# Fitting a minibinder to heat-labile enterotoxin IIA

An exposed strand edge offers backbone hydrogen bonds, while a greasy helix face offers surface to bury. How can one small protein satisfy both? This site on the B chain of heat-labile enterotoxin IIA, from Enterobacteriaceae, poses that problem to an 80-residue minibinder. All structures and binding changes here are computed, with no measurement to confirm them.

Target sequence: MKLSYISKAYFLFLCVMPSLAYAGPSKSFIDACNATTGKLWSEEYLIKYSADTNTEHNGIYVVSESGGVWRIPGAQYYPDNHIVNEAYKTALIAVMTGMPVSLCATESTTPNEIWSIEIRNK

Starting binder: GIEATRRATKASLLDTLNLLPGDVVEDFDVDILKEDDPDDPYYYFELSTTTRDGSGIRRSNVFTIIVSKDLKTMIFEKQQ

A model of the two together, with the target as the first chain:
């Protein structure tokens, strides 16, 4: 790993100064995302959350402070999908509380679609 | 009406926030942002929260909530 010791140095720096930075995604979240074709966004502050059942483009949309836009697909095609409902709740909590999220999502769609979302409040 | 919608919105959001550990949200309210306008298809509320993140940093968060009167659209947008 050609960048491994640089990554370790940044990790140690973050561990030394936890009071100044977001703790980052859990190791299990990182590993799960890296095992897929999805991309990891490690720290996003959601500033907009839109739920719209009124249009042809149903779904939950989130926008981050960095300008990123993601969609959680509408559960209307998969009403029994508990995971989609938990993703909605997690995004809404993040918006309401200002807590950052980590996202695992596609890169090849418009907008990118969220596969996993995590808040860490520690 | 607008007040009934405000109360229902606040109650629903509180139920969602109660999924968090009890010491994370220190303050929470939903207020009317604009008086009801019969010609406007939306209600406008203001969401305010005070929370602590995982690093212990306290945040005040203020959002506009836009709710369509047909109840098919809800938008949260951070105020600057």
């Amino acid at each position: 790993m050609k960048l491994s010791y640089i990554s370790k140095a940044y990790f140690l720096f973050l561990c030394v100064m936890p009071s100044l930075a977001y703790a980052g995604p859990s190791k299990s979240f990182i590993d799960a995302c890296n095992a897929t074709t999805g991309k990891l966004w490690s720290e996003e502050y959601l500033i907009k959350y839109s739920a719209d059942t009124n249009t042809e483009h149903n779904g939950i949309y989130v926008v981050s402070e960095s300008g990123g836009v993601w969609r959680i697909p509408g559960a209307q095609y998969y009403p029994d999908n508990h995971i989609v409902n938990e993703a909605y709740k997690t995004a809404l909590i993040a918006v309401m509380t200002g807590m950052p999220v980590s996202l695992c999502a596609t890169e090849s769609t418009t907008p990118n679609e969220i596969w996993s979302i995590e808040i860490r409040n520690k | 009406g607008i007040e009934a919608t405000r109360r229902a919105t606040k109650a629903s959001l509180l139920d969602t926030l109660n999924l968090l550990p009890g010491d994370v949200v220190e303050d929470f309210d939903v207020d009317i942002l604009k008086e009801d306008d019969p010609d406007d298809p939306y209600y406008y509320f203001e969401l305010s929260t005070t929370t602590r993140d995982g690093s212990g940093i306290r945040r005040s968060n203020v959002f506009t909530i836009i709710v369509s009167k047909d109840l098919k659209t809800m938008i949260f947008e951070k105020q600057q």

At the start, the binder's fourth strand pairs with target Ile47, Tyr49 and Ala51. Its first helix and its second and third strands meet the target helix around Met96. Each variant is compared with the template, the best design so far, which changes only when a variant ranks higher. Residues belong to the binder unless marked as the target's.

## Aspartate in place of Asn61, proline in place of Phe76

Asn61, on the third strand, hydrogen-bonds to the backbone of target Thr97. Phe76, on the fourth, pairs with target Tyr49 and touches target Leu92. Would this variant be preferred over the template?

Result: No, predicted binding is far worse, and no reliable pose emerges. Proline lacks the amide hydrogen used in strand pairing, a likely cause, though the aspartate may contribute.

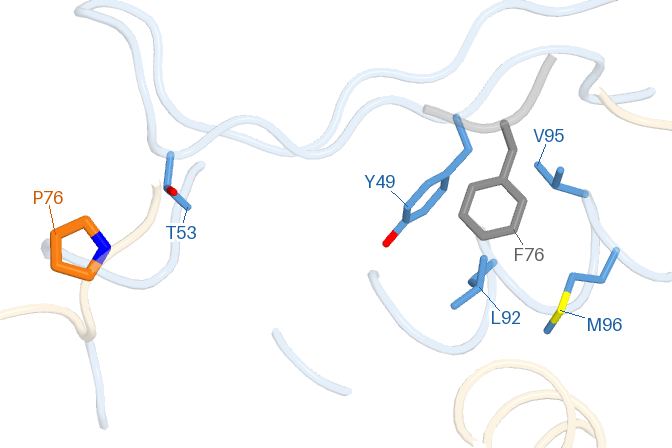
Proline (orange) in place of Phe76 (gray), overlaid on the template's pose, with target Tyr49, Leu92 and Val95 in blue. The close-ups each come from a single predicted structure, whose polar contacts are dashed; the text follows the consensus of the predictions, so the two can differ.

## Phenylalanine in place of Leu17, alanine in place of Arg52

Leu17, in the first helix, rests on target Met96. Arg52, on the second strand, has no steady target partner. Is this a better binder?

Result: No, it is predicted to be much poorer. It finds no settled position, perhaps because the rigid ring cannot fit where leucine sits, although losing the arginine could also matter.

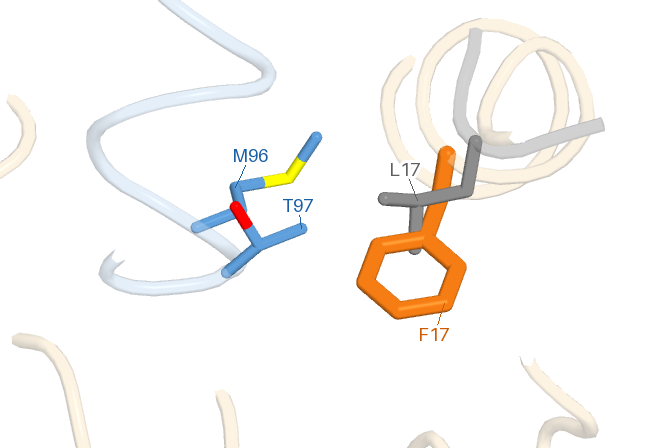
Phenylalanine in place of Leu17, with target Met96 and Thr97.

## Tyrosine in place of Thr73, glutamate in place of Phe76

On the fourth strand, Thr73 grazes target Ala51, Asp52 and Asn54, while Phe76 lies against target Tyr49 and Leu92. Is binding stronger or weaker?

Result: Much weaker in the prediction, with no dependable pose. Burying a carboxylate among hydrophobic groups is costly, which makes glutamate the likelier culprit.

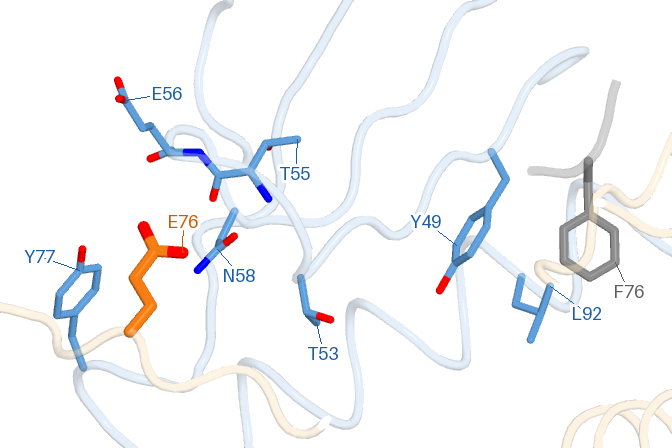
Glutamate in place of Phe76, overlaid on the template's pose, with target Tyr49, Thr53 and Leu92.

## Histidine in place of Phe63, valine in place of Phe76

Phe63, on the third strand, touches target Val95, and Phe76 covers target Tyr49 and Leu92. Do these edits weaken or strengthen the association?

Result: They greatly strengthen the predicted association, and both enter the template. His63 hydrogen-bonds to the backbone of target Val95 and reaches target Met96. Val76 keeps the strand pairing and meets target Val95, while Glu77 gains target Lys48. Smaller side chains may let the sheet seat better, and valine suits strands, but neither edit can take sole credit.

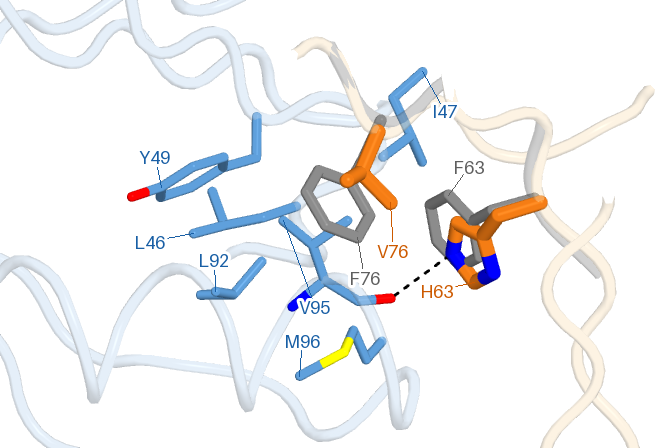
Valine in place of Phe76 and histidine in place of Phe63, with target Tyr49, Val95 and Met96.

## Alanine in place of Leu17, phenylalanine in place of Leu47

Leu17 and the second strand's Leu47 both press against target Met96. Would this variant engage the target better?

Result: No, the prediction strongly favors the template. Phe47 keeps its contact, but Ala17 hardly reaches target Met96. Thr49 loses its hydrogen bond to that residue's backbone, and Val76 leaves target Val95. Bulk on one side of the methionine apparently cannot fill a gap on another.

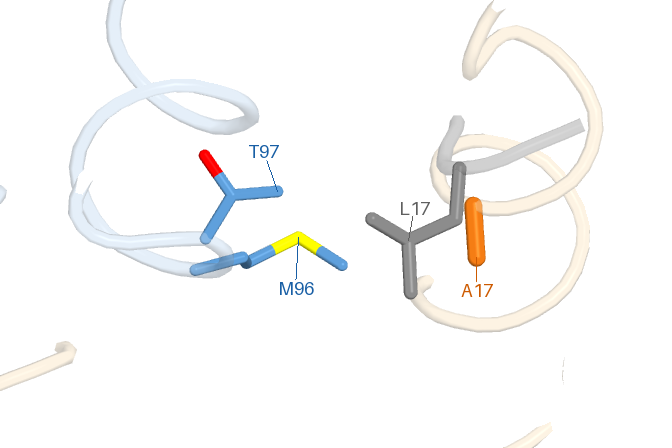
Alanine in place of Leu17, with target Met96 and Thr97.

## Tyrosine in place of Thr16, arginine in place of Lys78

Thr16, in the first helix, touches target Leu92, Ile93 and Met96. Lys78, on the fourth strand, pairs with and leans on target Ile47. Is this version an improvement?

Result: No, predicted binding is on par. Tyr16 trades target Met96 for target Lys89, and Arg78 adds a salt bridge to target Glu65. Arg59 gains target Gly98 while Asn61 loses packing against target Thr97, so gains and losses may cancel.

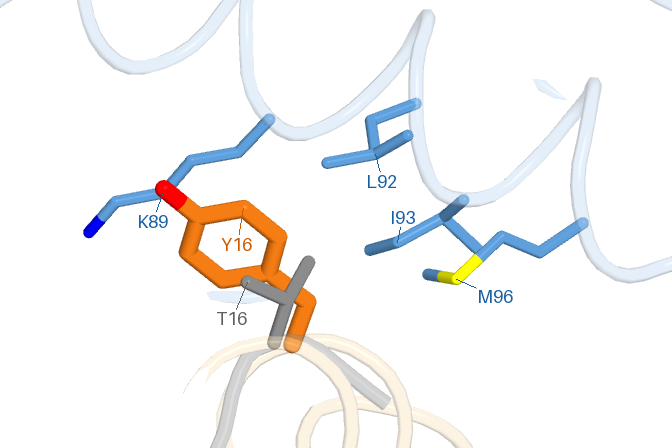
Tyrosine in place of Thr16, with target Lys89, Leu92, Ile93 and Met96.

## Glutamine in place of Lys72, glutamate in place of Val76

Lys72, in a loop, hydrogen-bonds through its backbone to target Thr53. The Val76 side chain meets target Val95. Which word fits the binding, stronger or weaker?

Result: Weaker, by a wide predicted margin, and no convincing pose forms. Glutamine could supply the same backbone bonds as lysine, so suspicion again falls on a charge at position 76.

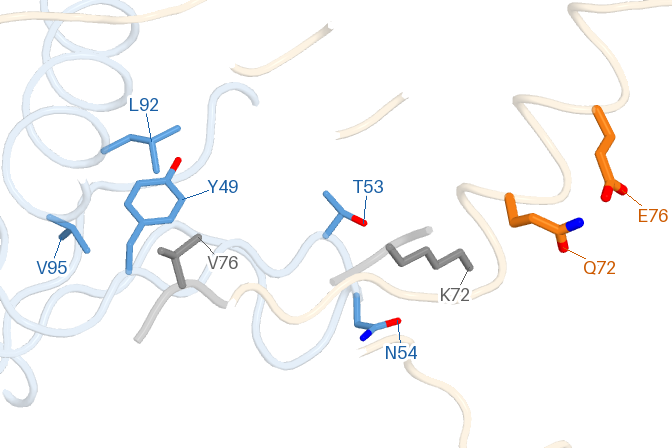
Glutamine in place of Lys72 and glutamate in place of Val76, overlaid on the template's pose, with target Tyr49, Thr53 and Val95.

## Valine in place of Leu13, isoleucine in place of Lys78

Leu13, in the first helix, spans target Leu92 and Met96, while Lys78 lies along target Ile47. Does the association tighten or loosen?

Result: It is predicted to loosen greatly. Ile78 keeps the strand contacts, but Val13 misses target Leu92 and Asn61 loses packing against target Thr97. Valine may be too short, though a cost from removing lysine cannot be excluded.

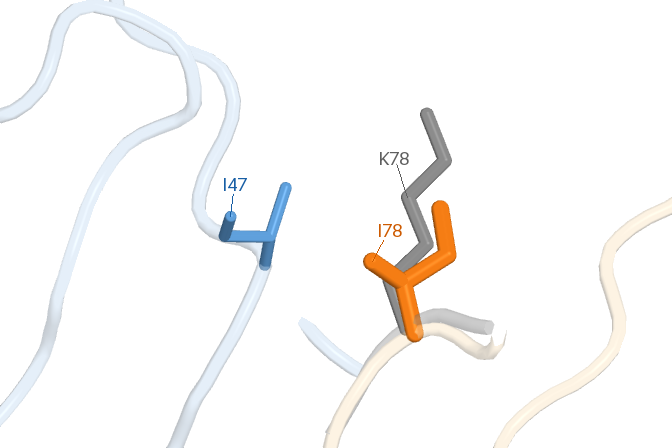
Isoleucine in place of Lys78 beside target Ile47, with the template overlaid on the variant's pose.

## Glutamine in place of Leu17, valine in place of Leu20

Leu17 covers target Met96, and Leu20, in the following loop, covers target Ile93. Would this variant be preferred?

Result: No, it is predicted to bind far less well and cannot be placed reliably. A polar amide and a shortened side chain probably make a poor cover for the hydrophobic helix face.

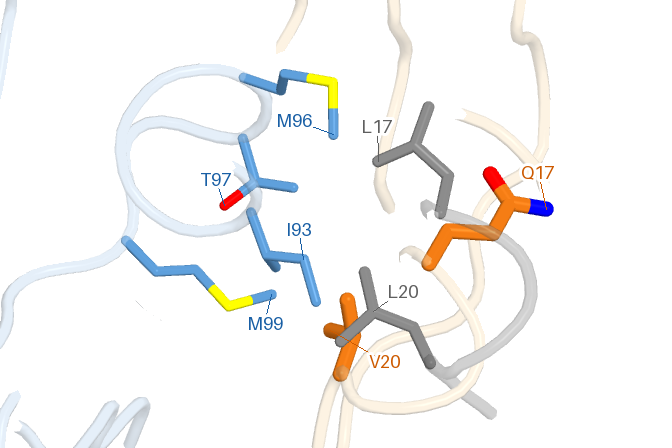
Valine in place of Leu20 and glutamine in place of Leu17, with target Ile93, Met96 and Met99.

## Serine in place of Leu19, valine in place of His63

Leu19, ending the first helix, touches target Lys89 and Ile93. His63 contacts target Val95 and Met96, hydrogen-bonding to the former's backbone. Is this the better binder?

Result: Yes, predicted binding improves, and both edits carry forward. Ser19 and Val63 only brush the old partners. Leu17 moves from target Met96 to target Ile93 and Thr97, and Thr51 shifts toward target Met99. The contacts do not clearly explain the gain, though valine's preference for strands may help.

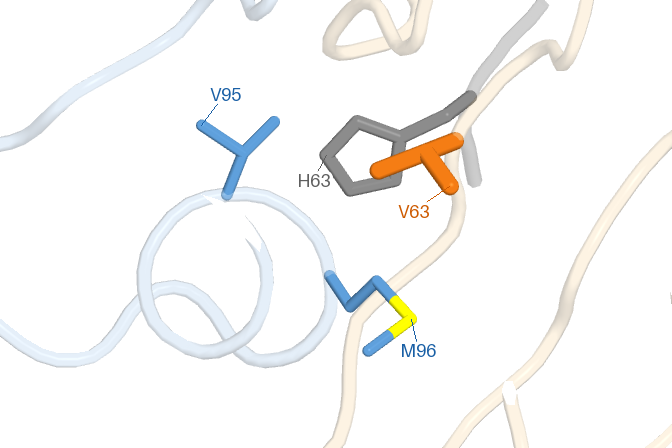
Valine in place of His63, with target Val95 and Met96.

## Tyrosine in place of Val63, leucine in place of Lys78

Val63 skims target Val95 and Met96. In this template, Lys78 forms a salt bridge with target Glu65. Is binding stronger or weaker?

Result: Weaker, as computed. Tyr63 hydrogen-bonds to the backbone of target Val95 and Met96, and Leu17 and Thr51 return to their earlier partners. Leu78 keeps the strand pairing without the salt bridge. The lost charge or the ring's bulk may outweigh the added bonds.

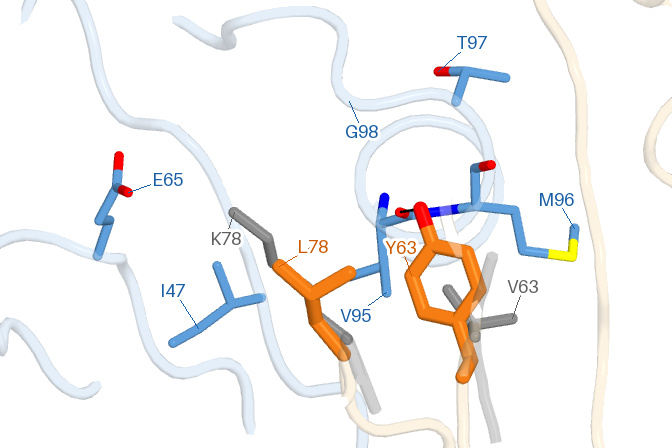
Tyrosine in place of Val63 and leucine in place of Lys78, with target Ile47, Glu65, Val95 and Met96.

## Tryptophan in place of Asn61, phenylalanine in place of Lys78

Asn61 hydrogen-bonds to the backbone of target Val95 and Met96, and Lys78 bridges to target Glu65. Do the rings weaken or strengthen the association?

Result: They sharply weaken the modelled association. Trp61 reaches target Gly98 but gives up the bond to target Met96, while Phe78 cannot form the salt bridge. Leu17 and Arg59 also lose contacts, suggesting that the added bulk disturbs nearby packing.

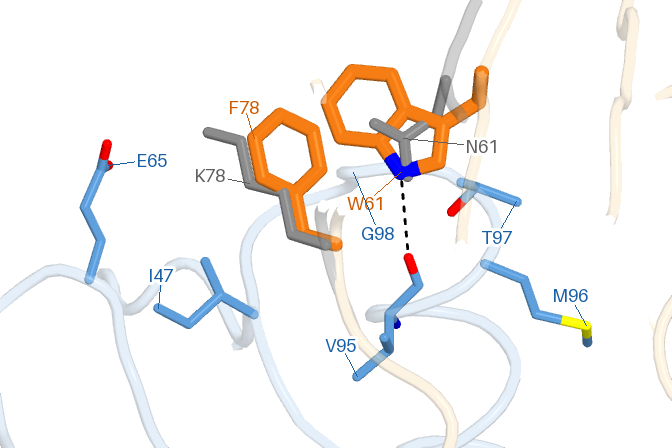
Tryptophan in place of Asn61 and phenylalanine in place of Lys78, with target Ile47, Glu65, Met96 and Gly98.

## Isoleucine in place of Val63, valine in place of Ile75

Val63 lightly touches target Val95 and Met96. Ile75, on the fourth strand, lies across target Lys48 and Ser50. Would this variant be favored over the template?

Result: No, neither is predicted to bind better. Val75 keeps the same partners. Ile63, Thr16 and Leu17 settle against target Met96, while Thr49 loses its hydrogen bond there. These conservative edits seem to exchange contacts of similar worth.

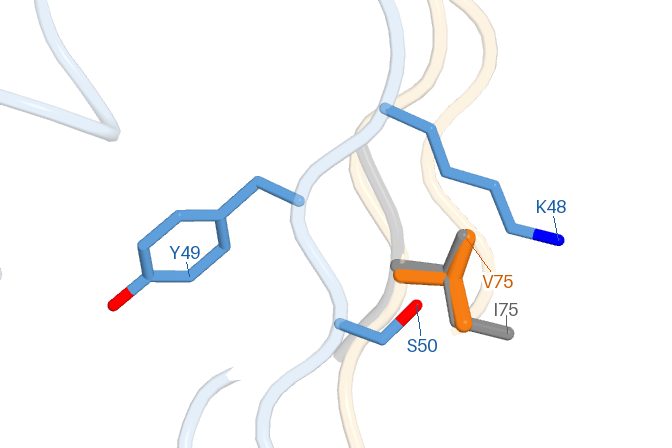
Valine in place of Ile75, with target Lys48, Tyr49 and Ser50.

## Leucine in place of Asp23, threonine in place of Ile66

Asp23, in a loop, hydrogen-bonds to target Asn121. Ile66, on the third strand, makes no lasting target contact. Does this version bind better?

Result: Yes, it is predicted to, and it becomes the template. Leu23 only grazes target Thr97, Met99 and Asn121, and Thr66 stays off the interface. However, Leu20 gains target Ile119 and Asn121, and Leu17 regains target Met96, although Lys78 loses its salt bridge. The benefit may be indirect, through better seating of the loop.

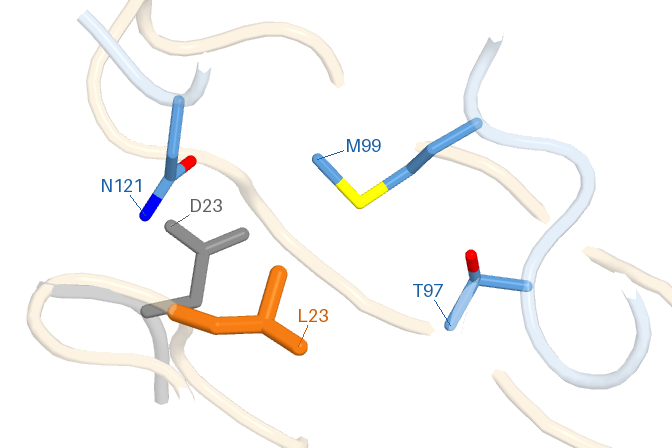
Leucine in place of Asp23, with target Thr97, Met99 and Asn121.

## Phenylalanine in place of Leu13, aspartate in place of Glu77

Leu13 sits against target Leu92 and Met96, and the fourth strand's Glu77 against target Lys48. Is binding stronger or weaker?

Result: Neither, since predicted binding is about equal. Both new residues keep those partners, though Thr16, Met74 and Ile75 lose some packing. Position 13 apparently has room for a larger hydrophobic group.

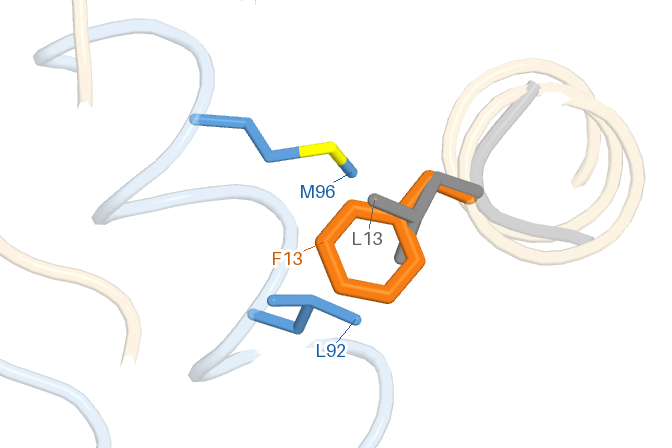
Phenylalanine in place of Leu13, with target Leu92 and Met96.

## Histidine in place of Asn61, arginine in place of Thr73

Asn61 bonds to the backbone of target Val95 and Met96, while Thr73 scarcely reaches the region around target Asp52. Does the association weaken or strengthen?

Result: It is predicted to do neither. Arg73 forms a salt bridge with target Asp52, and His61 keeps the bond to target Val95 but not to target Met96. The bridge may add little in competition with water, or merely offset that loss.

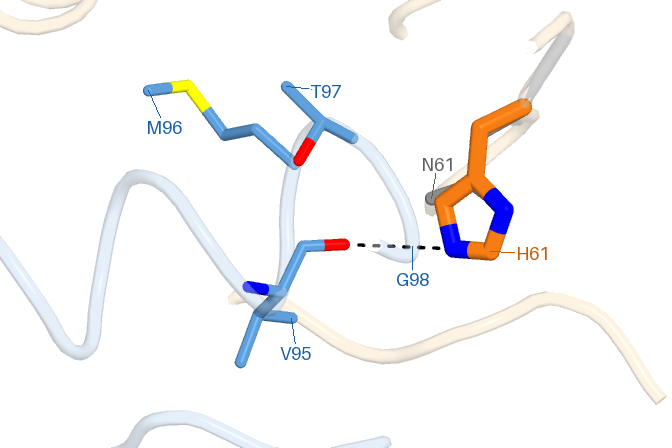
Histidine in place of Asn61, with target Val95, Met96, Thr97 and Gly98.

## Alanine in place of Val63, leucine in place of Lys78

Val63 touches target Val95. Lys78 pairs with target Ile47 and has no salt bridge in this template. Would this variant be preferred?

Result: No, computed binding is about the same. Ala63 loses contact, Leu78 picks up target Val95, and Asn61 redirects its hydrogen bonding to target Thr97. Leucine may compensate for the missing valine, at little cost when there is no bridge to break.

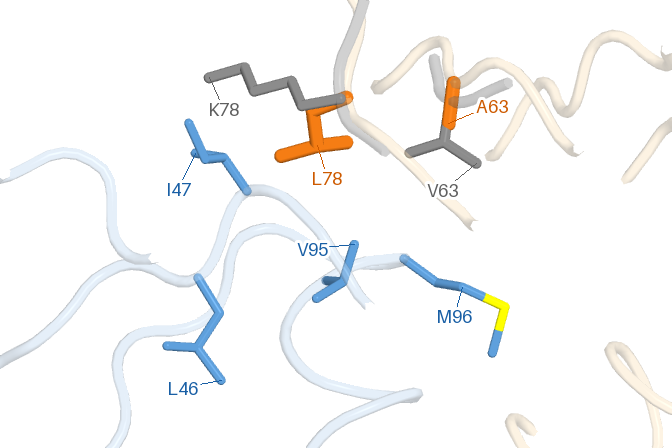
Leucine in place of Lys78 and alanine in place of Val63, with target Ile47, Val95 and Met96.

## Glycine in place of Lys72, proline in place of Glu77

Lys72 now only brushes the target from Ala51 to Asn54, and Glu77 rests on target Lys48. Is this a better binder?

Result: No, it is predicted to be far poorer. Neither new residue holds a target contact, the binder shifts, and Leu17, Leu20 and Met74 lose packing. Proline probably distorts the pairing strand, and glycine may loosen the loop before it.

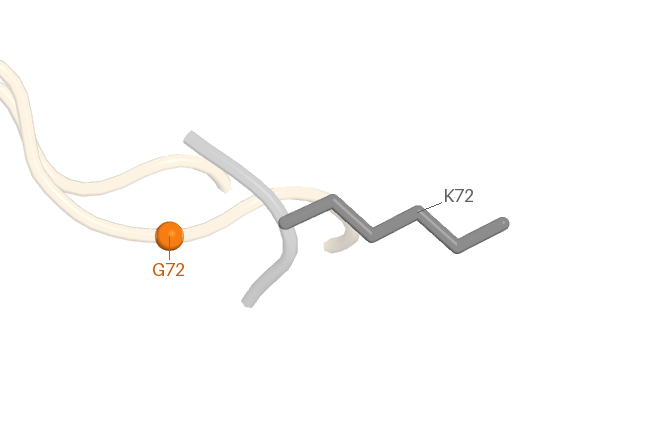
Glycine in place of Lys72, with the template overlaid on the variant's pose and no target residue near enough to draw.

## What this target wants from a binder

The best design in the series: GIEATRRATKASLLDTLNSLPGLVVEDFDVDILKEDDPDDPYYYFELSTTTRDGSGIRRSNVVTITVSKDLKTMIVEKQQ

It carries serine in place of Leu19, leucine in place of Asp23, threonine in place of Ile66, and valine in place of both Phe63 and Phe76. It is predicted to bind far better than the start, through a confidently modelled interface.

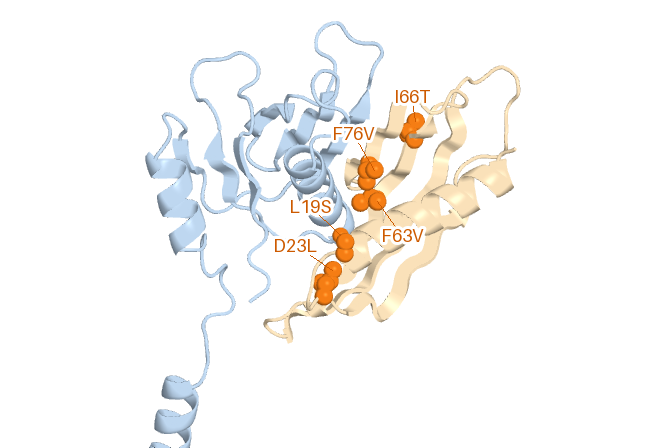
The final complex, with the target pale blue, the binder pale orange and side chains that differ from the start as orange spheres.

Because the edits come in pairs, preferences at single positions are inferences. The predictions favor an unbroken strand in which Met74, Val76 and Lys78 pair with target Ala51, Tyr49 and Ile47. Position 76 suits a compact hydrophobic side chain. Lysine or arginine at 78 can reach target Glu65, though leucine is tolerated in a template lacking that bridge.

Around target Met96, they favor a hydrophobic cover: leucine at 17, 20 and 47, and leucine or phenylalanine at 13, supported by Thr16. The small polar side chains of Thr49 and Asn61 bond to the target's backbone, with histidine also tolerated at 61. A modest aliphatic residue suffices at 63.

The predictions disfavor proline in the pairing strand, glutamate at 76, shortening or otherwise replacing Leu17, and large rings at 61 or 63. At this site, an added hydrogen bond or salt bridge does not by itself ensure better predicted binding.